# Substitutions in a minibinder against 3,4-dihydroxy-2-butanone 4-phosphate synthase

The target is bacterial 3,4-dihydroxy-2-butanone 4-phosphate synthase: MTALNTIEEIIEDIRLGKMVILMDDEDRENEGDLMVAAEKVTPEIINFMVSKGRGLLCQTLTETMARQLGLTAMVAHNTEQFGTNFTISIEAAEGVTTGISVFDRARTIQVAAAPQSTPMDIVSPGHVFPIVAKKGGVLERNGHTEAGCDLAQLAGLAPSCAIIEILNEDGSMARRPDLEVFAKLHGLKIGTIADLIEYRRSLLNQKVPRSAKATPRVLEPA

The starting binder, 65 residues long: MTEDEAMLLAFGEYYTDDKEQDIKNMAELHRKYPDDKTVLIVIVTFLRHSYGYDAVKEFEELIKQ

Structure prediction before any mutation:
Amino acid sequence: MTALNTIEEIIEDIRLGKMVILMDDEDRENEGDLMVAAEKVTPEIINFMVSKGRGLLCQTLTETMARQLGLTAMVAHNTEQFGTNFTISIEAAEGVTTGISVFDRARTIQVAAAPQSTPMDIVSPGHVFPIVAKKGGVLERNGHTEAGCDLAQLAGLAPSCAIIEILNEDGSMARRPDLEVFAKLHGLKIGTIADLIEYRRSLLNQKVPRSAKATPRVLEPA
Amino acid sequence: MTEDEAMLLAFGEYYTDDKEQDIKNMAELHRKYPDDKTVLIVIVTFLRHSYGYDAVKEFEELIKQ
């Protein structure tokens, strides 16, 4: 069994625009997503993700980003809100043709992640499927959506990733042994959401509320 | 069918916001379109992001029956 990469190594690759694999628990039956920072996507990266990952191409967004784009939850009959964080699908309003090519999807993802984007920059429906992360990230919900936003933010980038599930060629879900082979074959780093949670917790432990921080005291004899 | 059509089916016709019922509904959706790989991918994606890996495992067991 191959040793997993540290979260610091994963964050660095995200910062550099490299794809990583993130698994959703440490169990032997782990599922994994390919992830890359949304602002770093290229047509070549999207091509790799759809041809080798084979899942549904999604984009993680924070609530702030989704609101900035005017996105609404994917509408279900008789409800305006539902228990999932999927929004309506999106496409860049300009600079695309059919919207499905790797060039068009890369542009859509970059436009949606741009700091100055507005609802005028996208249309619906499209070929990119946004999922909105919980505000507390992986500390609130142990999902790949939250992990994508957290990793990009920790890397100092717009807090959004393109993500896609990794399936085997036969359509079955890749599990940890498959993912380790995939990672080695393609030179990708591999980590877990569990380790990301622990990394974020360690950062909170380094922060001391100003009112709670003890000042050193000189103990004087009576 | 297209990814968007499959997503609209899953959320529009089969989604109930109840984990156990949604797993059963996704098995029913798969049974209606057993050869459509896009439907299967969307089902797995929906269940995983909504309810986690255990929901996917339950779905997989149901469709084996």
């Amino acid at each position: 069994m191959t040793a997993l990469n540290t979260i610091e190594e994963i964050i660095e690759d995200i910062r550099l625009g490299k794809m990583v694999i993130l698994m959703d628990d440490e169990d032997r039956e782990n599922e994994g997503d390919l992830m890359v920072a949304a602002e770093k996507v290229t047509p070549e990266i999207i091509n790799f993700m759809v041809s080798k990952g084979r899942g549904l191409l999604c984009q993680t967004l924070t609530e702030t980003m989704a609101r900035q784009l005017g996105l609404t939850a994917m509408v279900a009959h008789n409800t305006e809100q539902f228990g999932t964080n999927f929004t309506i699908s999106i496409e860049a309003a300009e600079g695309v043709t059919t919207g499905i090519s790797v060039f068009d999807r890369a542009r859509t993802i970059q436009v949606a992640a741009a700091p100055q984007s507005t609802p005028m920059d996208i249309v619906s429906p499209g070929h990119v499927f946004p999922i909105v992360a919980k505000k507390g990230g992986v500390l609130e919900r142990n999902g790949h959506t939250e992990a994508g936003c957290d990793l990009a933010q920790l890397a100092g980038l717009a807090p959004s990733c393109a993500i896609i599930e990794i399936l085997n060629e036969d359509g079955s879900m890749a599990r940890r042994p498959d993912l380790e082979v995939f990672a080695k074959l393609h030179g990708l780093k591999i980590g877990t959401i569990a380790d990301l949670i622990e990394y974020r917790r360690s950062l909170l432990n380094q922060k001391v509320p100003r009112s709670a921080k003890a000042t050193p005291r000189v103990l004087e004899p009576a | 069918m297209t990814e968007d059509e499959a997503m609209l089916l899953a959320f529009g016709e089969y989604y109930t916001d109840d984990k156990e019922q949604d797993i059963k509904n996704m098995a029913e959706l798969h049974r209606k379109y057993p050869d459509d790989k896009t439907v299967l991918i969307v089902i797995v994606t929906f269940l995983r992001h909504s309810y986690g890996y255990d929901a996917v495992k339950e779905f997989e067991e149901l469709i084996k029956q």

The target site combines a hydrophobic surface, including Leu56, Met74, Phe86 and Phe129, with an acidic cluster of Glu31, Asp33 and Glu165. All structures and outcomes here are computed rather than measured. Each step is compared with the current lead, initially the starting binder.

## Step 1: F11W

Binder Phe11 rests against target Met74, Phe82, Thr84 and Phe86. Is the F11W variant expected to keep, gain or lose binding?

Prediction: Likely to lose binding. No reliable bound arrangement emerges. Tryptophan may be too bulky for a space that fits phenylalanine.

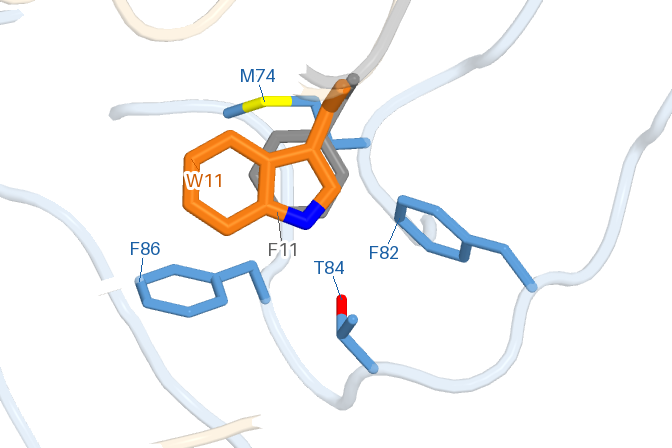
F11W overlaid on the lead's pose, with the old side chain gray, the new orange, and target Met74, Phe82, Thr84 and Phe86 blue. The close-ups each come from a single predicted structure, whose polar contacts are dashed; only those that persist from model to model count as bonds in the text.

## Step 2: R48N and H49Y

Binder Arg48 forms salt bridges with the acidic cluster and hydrogen-bonds to target His144. Neighboring His49 touches target Phe86 and Ile131 and hydrogen-bonds to Arg141 and Thr145. What do R48N and H49Y do to the interaction?

Prediction: They loosen it, leaving the binder's placement uncertain. Lost charge or the larger ring could be responsible.

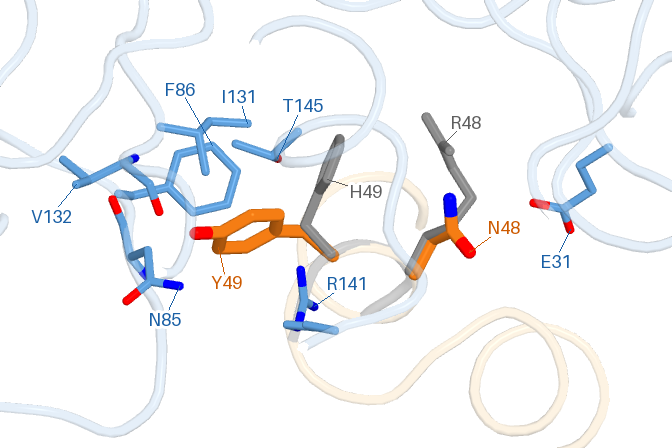
R48N and H49Y overlaid near target Glu31, Phe86 and Thr145.

## Step 3: R48F

Does R48F, replacing only the salt-bridging arginine, make this binder stickier?

Prediction: No, less sticky. The new contacts are unclear, but a neutral ring cannot balance the target's carboxylates.

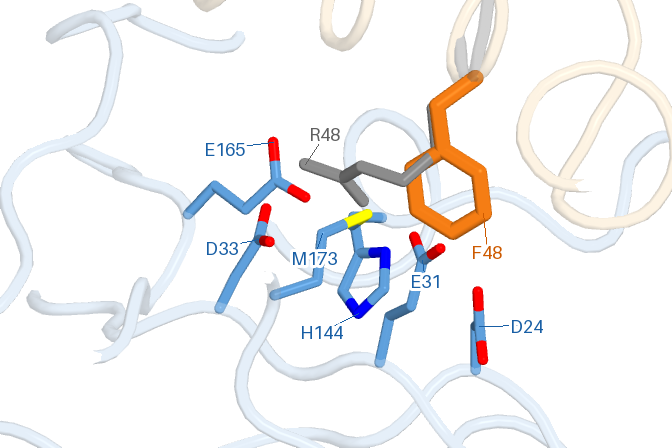
R48F overlaid near target Glu31, Asp33 and Glu165.

## Step 4: R48G and Y53N

Binder Tyr53 lies against target Glu29 and Glu31, the latter also a partner of binder Arg48. Should R48G with Y53N keep, gain or lose binding?

Prediction: Likely to lose binding, with no dependable complex. Glycine removes the charge and may weaken the binder's third helix, though this step cannot separate the two substitutions.

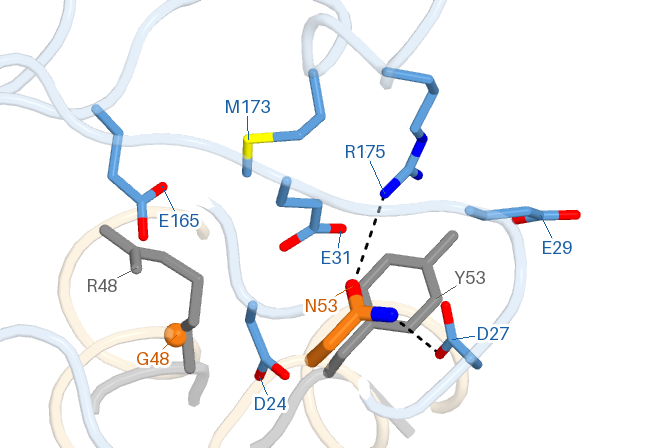
R48G and Y53N with target Glu29, Glu31 and Glu165.

## Step 5: Y53N

What does Y53N alone do, removing the ring beside target Glu29 and Glu31?

Prediction: It loosens the interaction, and the binder finds no clear position. Asparagine is probably too short to cover the same surface.

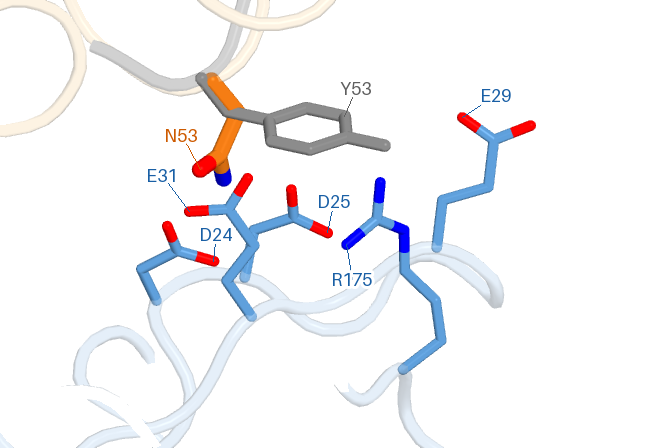
Y53N overlaid near target Glu29 and Glu31.

## Step 6: V44A

Binder Val44 leans on target Met173. Does V44A make the binder stickier?

Prediction: No, less sticky. The bound geometry is unresolved, but alanine may offer too little side chain to reach the target.

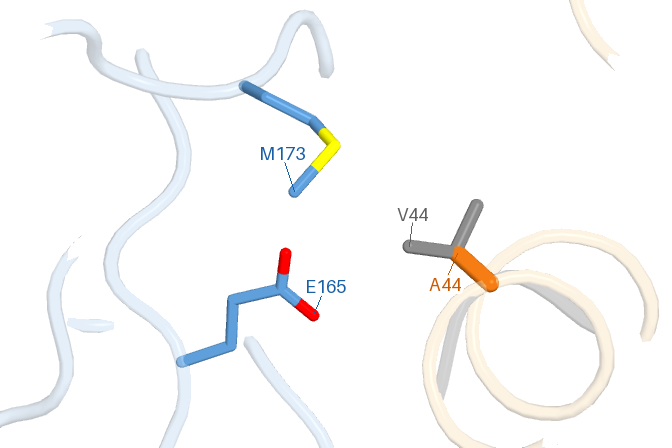
V44A overlaid near target Glu165 and Met173.

## Step 7: I41L and Y53N

Binder Ile41 meets target Gly55, Leu56 and Leu167, while binder Tyr53 covers target Glu29 and Glu31. Would I41L with Y53N keep, gain or lose binding?

Prediction: Likely to lose binding, with no trustworthy placement. Y53N is unfavorable alone, so leucine's effect remains unknown.

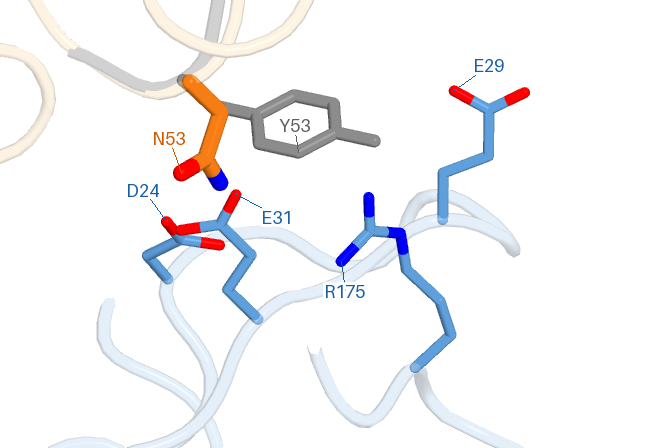
Y53N overlaid near target Asp24, Glu29 and Glu31.

## Step 8: R48M

How does R48M, at the binder position bridging target Glu31, Asp33 and Glu165, affect the interaction?

Prediction: It loosens it, and the contacts become uncertain. Methionine keeps much of arginine's length, suggesting that charge and hydrogen bonding matter here.

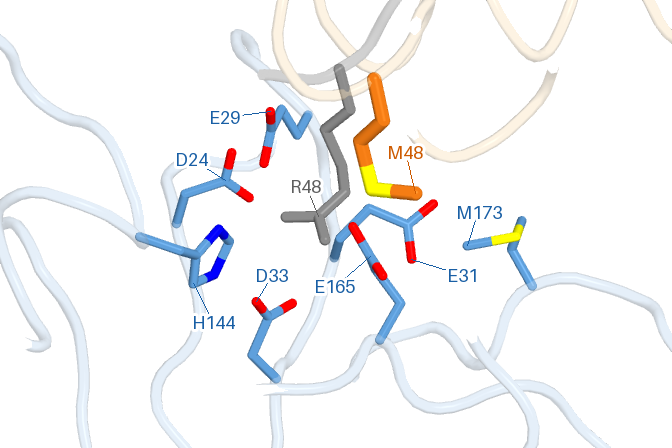
R48M with target Glu31, Asp33, His144 and Glu165.

## Step 9: D17L and Y53N

Asp17, in a binder loop, hydrogen-bonds to the backbone of target Gly83. Is the binder stickier with D17L plus Y53N, which again removes the ring beside target Glu31?

Prediction: No, less sticky, and without a settled position. Losing tyrosine could explain this by itself.

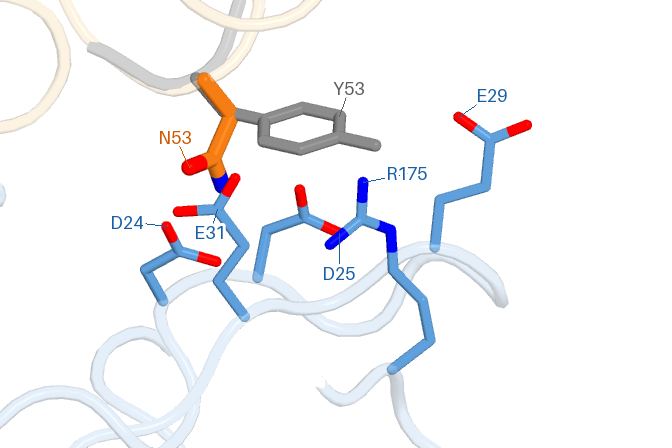
Y53N overlaid near target Glu29, Glu31 and Arg175.

## Step 10: E3V

Glu3, in the binder's first helix, touches target Leu56 and Phe129. Is E3V expected to keep, gain or lose binding?

Prediction: Likely to keep it. Valine touches the same pair, suggesting that either side chain can supply this packing. Binder Asp4 loses its hydrogen bond to target Ser89. E3V is not carried forward.

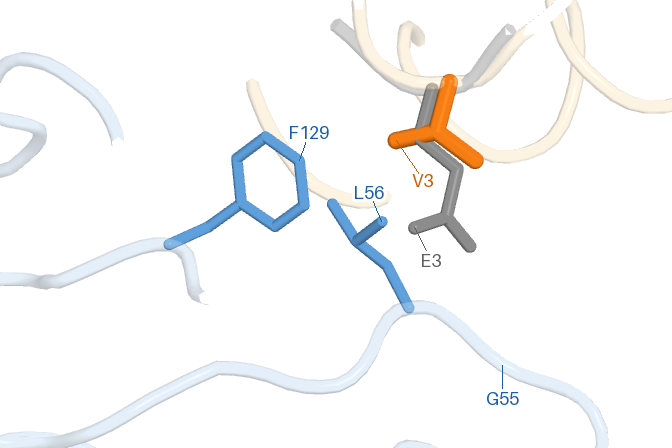
E3V with target Gly55, Leu56 and Phe129.

## Step 11: G12A

Binder Gly12, also in the first helix, has no persistent target contact. What does G12A do to the interaction?

Prediction: It loosens it, giving no reliable complex. The contacts do not explain why.

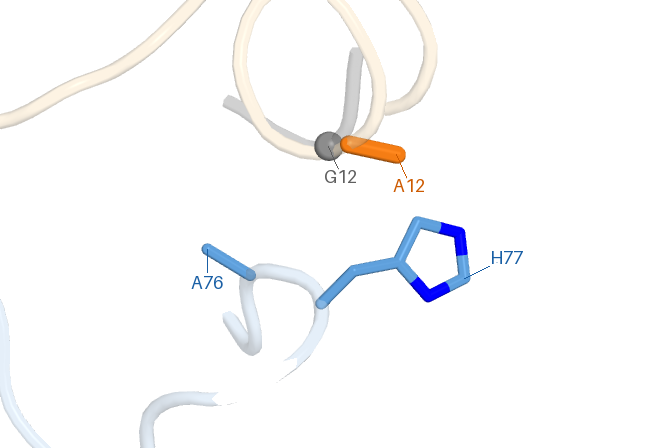
G12A overlaid near target Ala76 and His77.

## Step 12: G12K and S50N

Binder Ser50 sits against target Thr84, whereas binder Gly12 lacks a regular partner. Do G12K and S50N make the binder stickier?

Prediction: No, less sticky, with placement in doubt. Position 12 may need glycine, as G12A suggests, but S50N could contribute too.

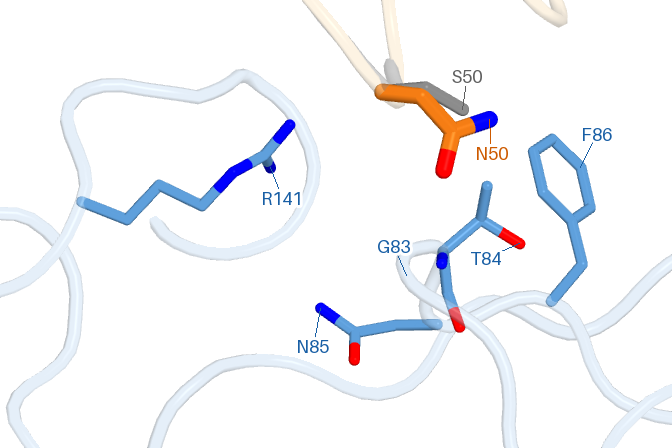
S50N overlaid near target Thr84, Asn85 and Phe86.

## Step 13: M7T and K57Y

Binder Met7 nestles against target Phe86 and Phe129, and binder Lys57 grazes target Glu29. Should M7T with K57Y keep, gain or lose binding?

Prediction: Likely to lose binding, with no clear docking position. Threonine may fall short of the two rings, although neither substitution is tested alone.

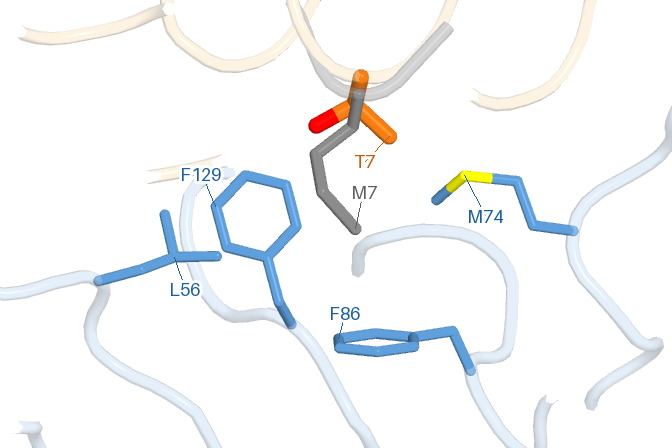
M7T overlaid near target Phe86 and Phe129.

## Step 14: Y15L and T45W

Binder Tyr15 contacts target Phe82 and Thr84 and hydrogen-bonds to the Gly83 backbone. Binder Thr45 meets target Leu56 and Phe86. What do Y15L and T45W do to the interaction?

Prediction: They loosen it, leaving the contacts unresolved. Leucine lacks tyrosine's hydroxyl and tryptophan may crowd the interface, so either could matter. The starting binder remains the current lead.

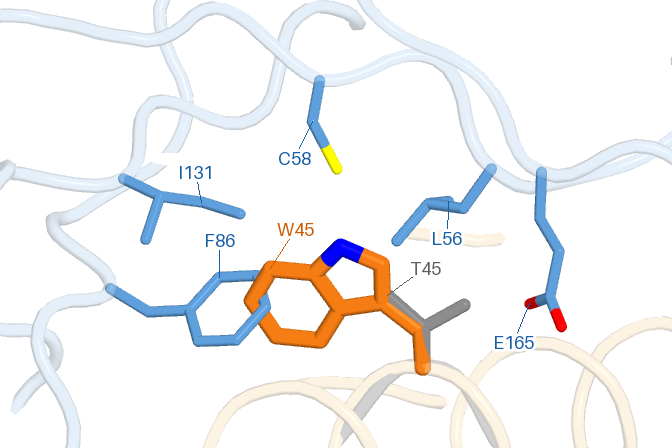
T45W overlaid near target Leu56, Cys58 and Phe86.

## Step 15: D4L

Asp4, in the binder's first helix, hydrogen-bonds to target Ser89. Does D4L make the binder stickier?

Prediction: Yes, much stickier. Leucine gives up that bond and settles against target Pro125. Burying a carboxylate costs favorable interactions with water, so a nonpolar side chain probably suits the proline ring better. This variant becomes the current lead.

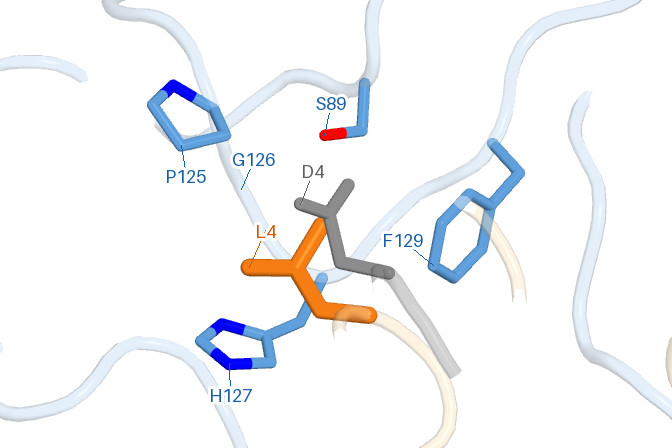
D4L with target Ser89, Pro125 and His127.

## Step 16: D17G and V44R

In the current lead, Asp17 touches target His77 and hydrogen-bonds to it and to the Gly83 backbone. Binder Val44 only brushes target Glu165 and Met173. Would adding D17G and V44R keep, gain or lose binding?

Prediction: Likely to gain binding. Binder Gly17 and Arg44 merely skim target Gly83 and Gly171, respectively, and binder Met7 loses a contact with target Leu56, so the contacts do not explain the gain. Glycine might relax the loop, or arginine might complement the nearby acids. Both substitutions are carried forward.

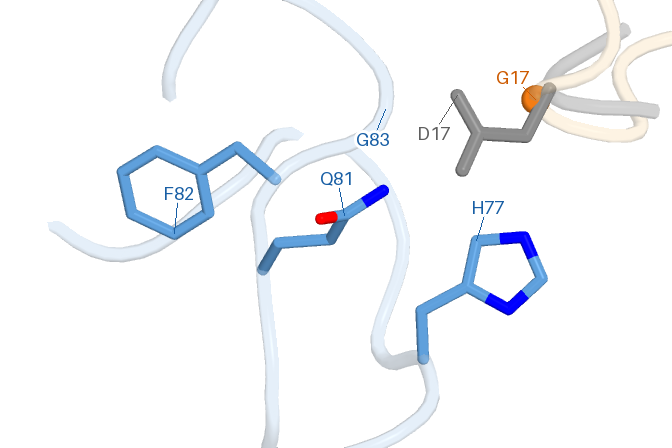
D17G with target His77 and Gly83.

## What this target wants from a binder

The best-ranked variant carries D4L, D17G and V44R, and is predicted to bind far better than the start: MTELEAMLLAFGEYYTGDKEQDIKNMAELHRKYPDDKTVLIVIRTFLRHSYGYDAVKEFEELIKQ

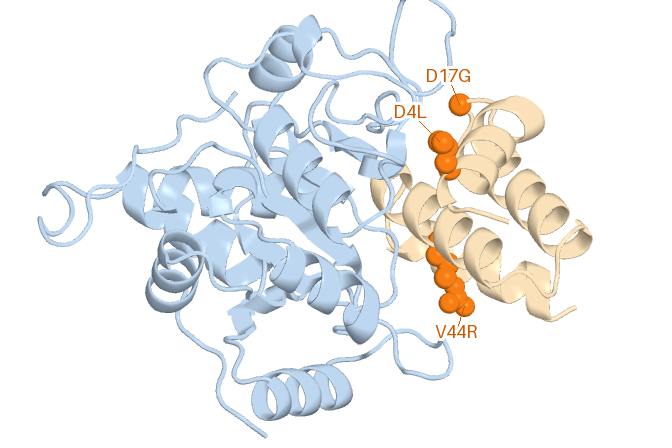
The whole final complex, with the target pale blue, the binder pale orange, and side chains that differ from the start as orange spheres.

The predictions favor a hydrophobic face on the binder's first helix. In the confidently modelled final complex, its Leu4 meets target Pro125 and His127, while its Met7 and Phe11 share target Phe86. Binder position 3 accepts valine in the starting design, though the retained glutamate ends up forming a salt bridge with target Arg105.

On the acidic side, they favor a positive Arg48 on the binder, paired with target Asp33 and Glu165, and an aromatic Tyr53 against target Asp24 and Glu31. Binder Tyr15, Ile41, Thr45, His49 and Ser50 add packing or hydrogen bonds, but like Met7 they are changed only in pairs, so their individual needs remain uncertain. Gly17 and Arg44 are likewise supported only together.

In the binder, the predictions argue against neutralizing Arg48, enlarging Phe11 to tryptophan, shortening Tyr53 to asparagine, trimming position 44 to alanine, or replacing Gly12.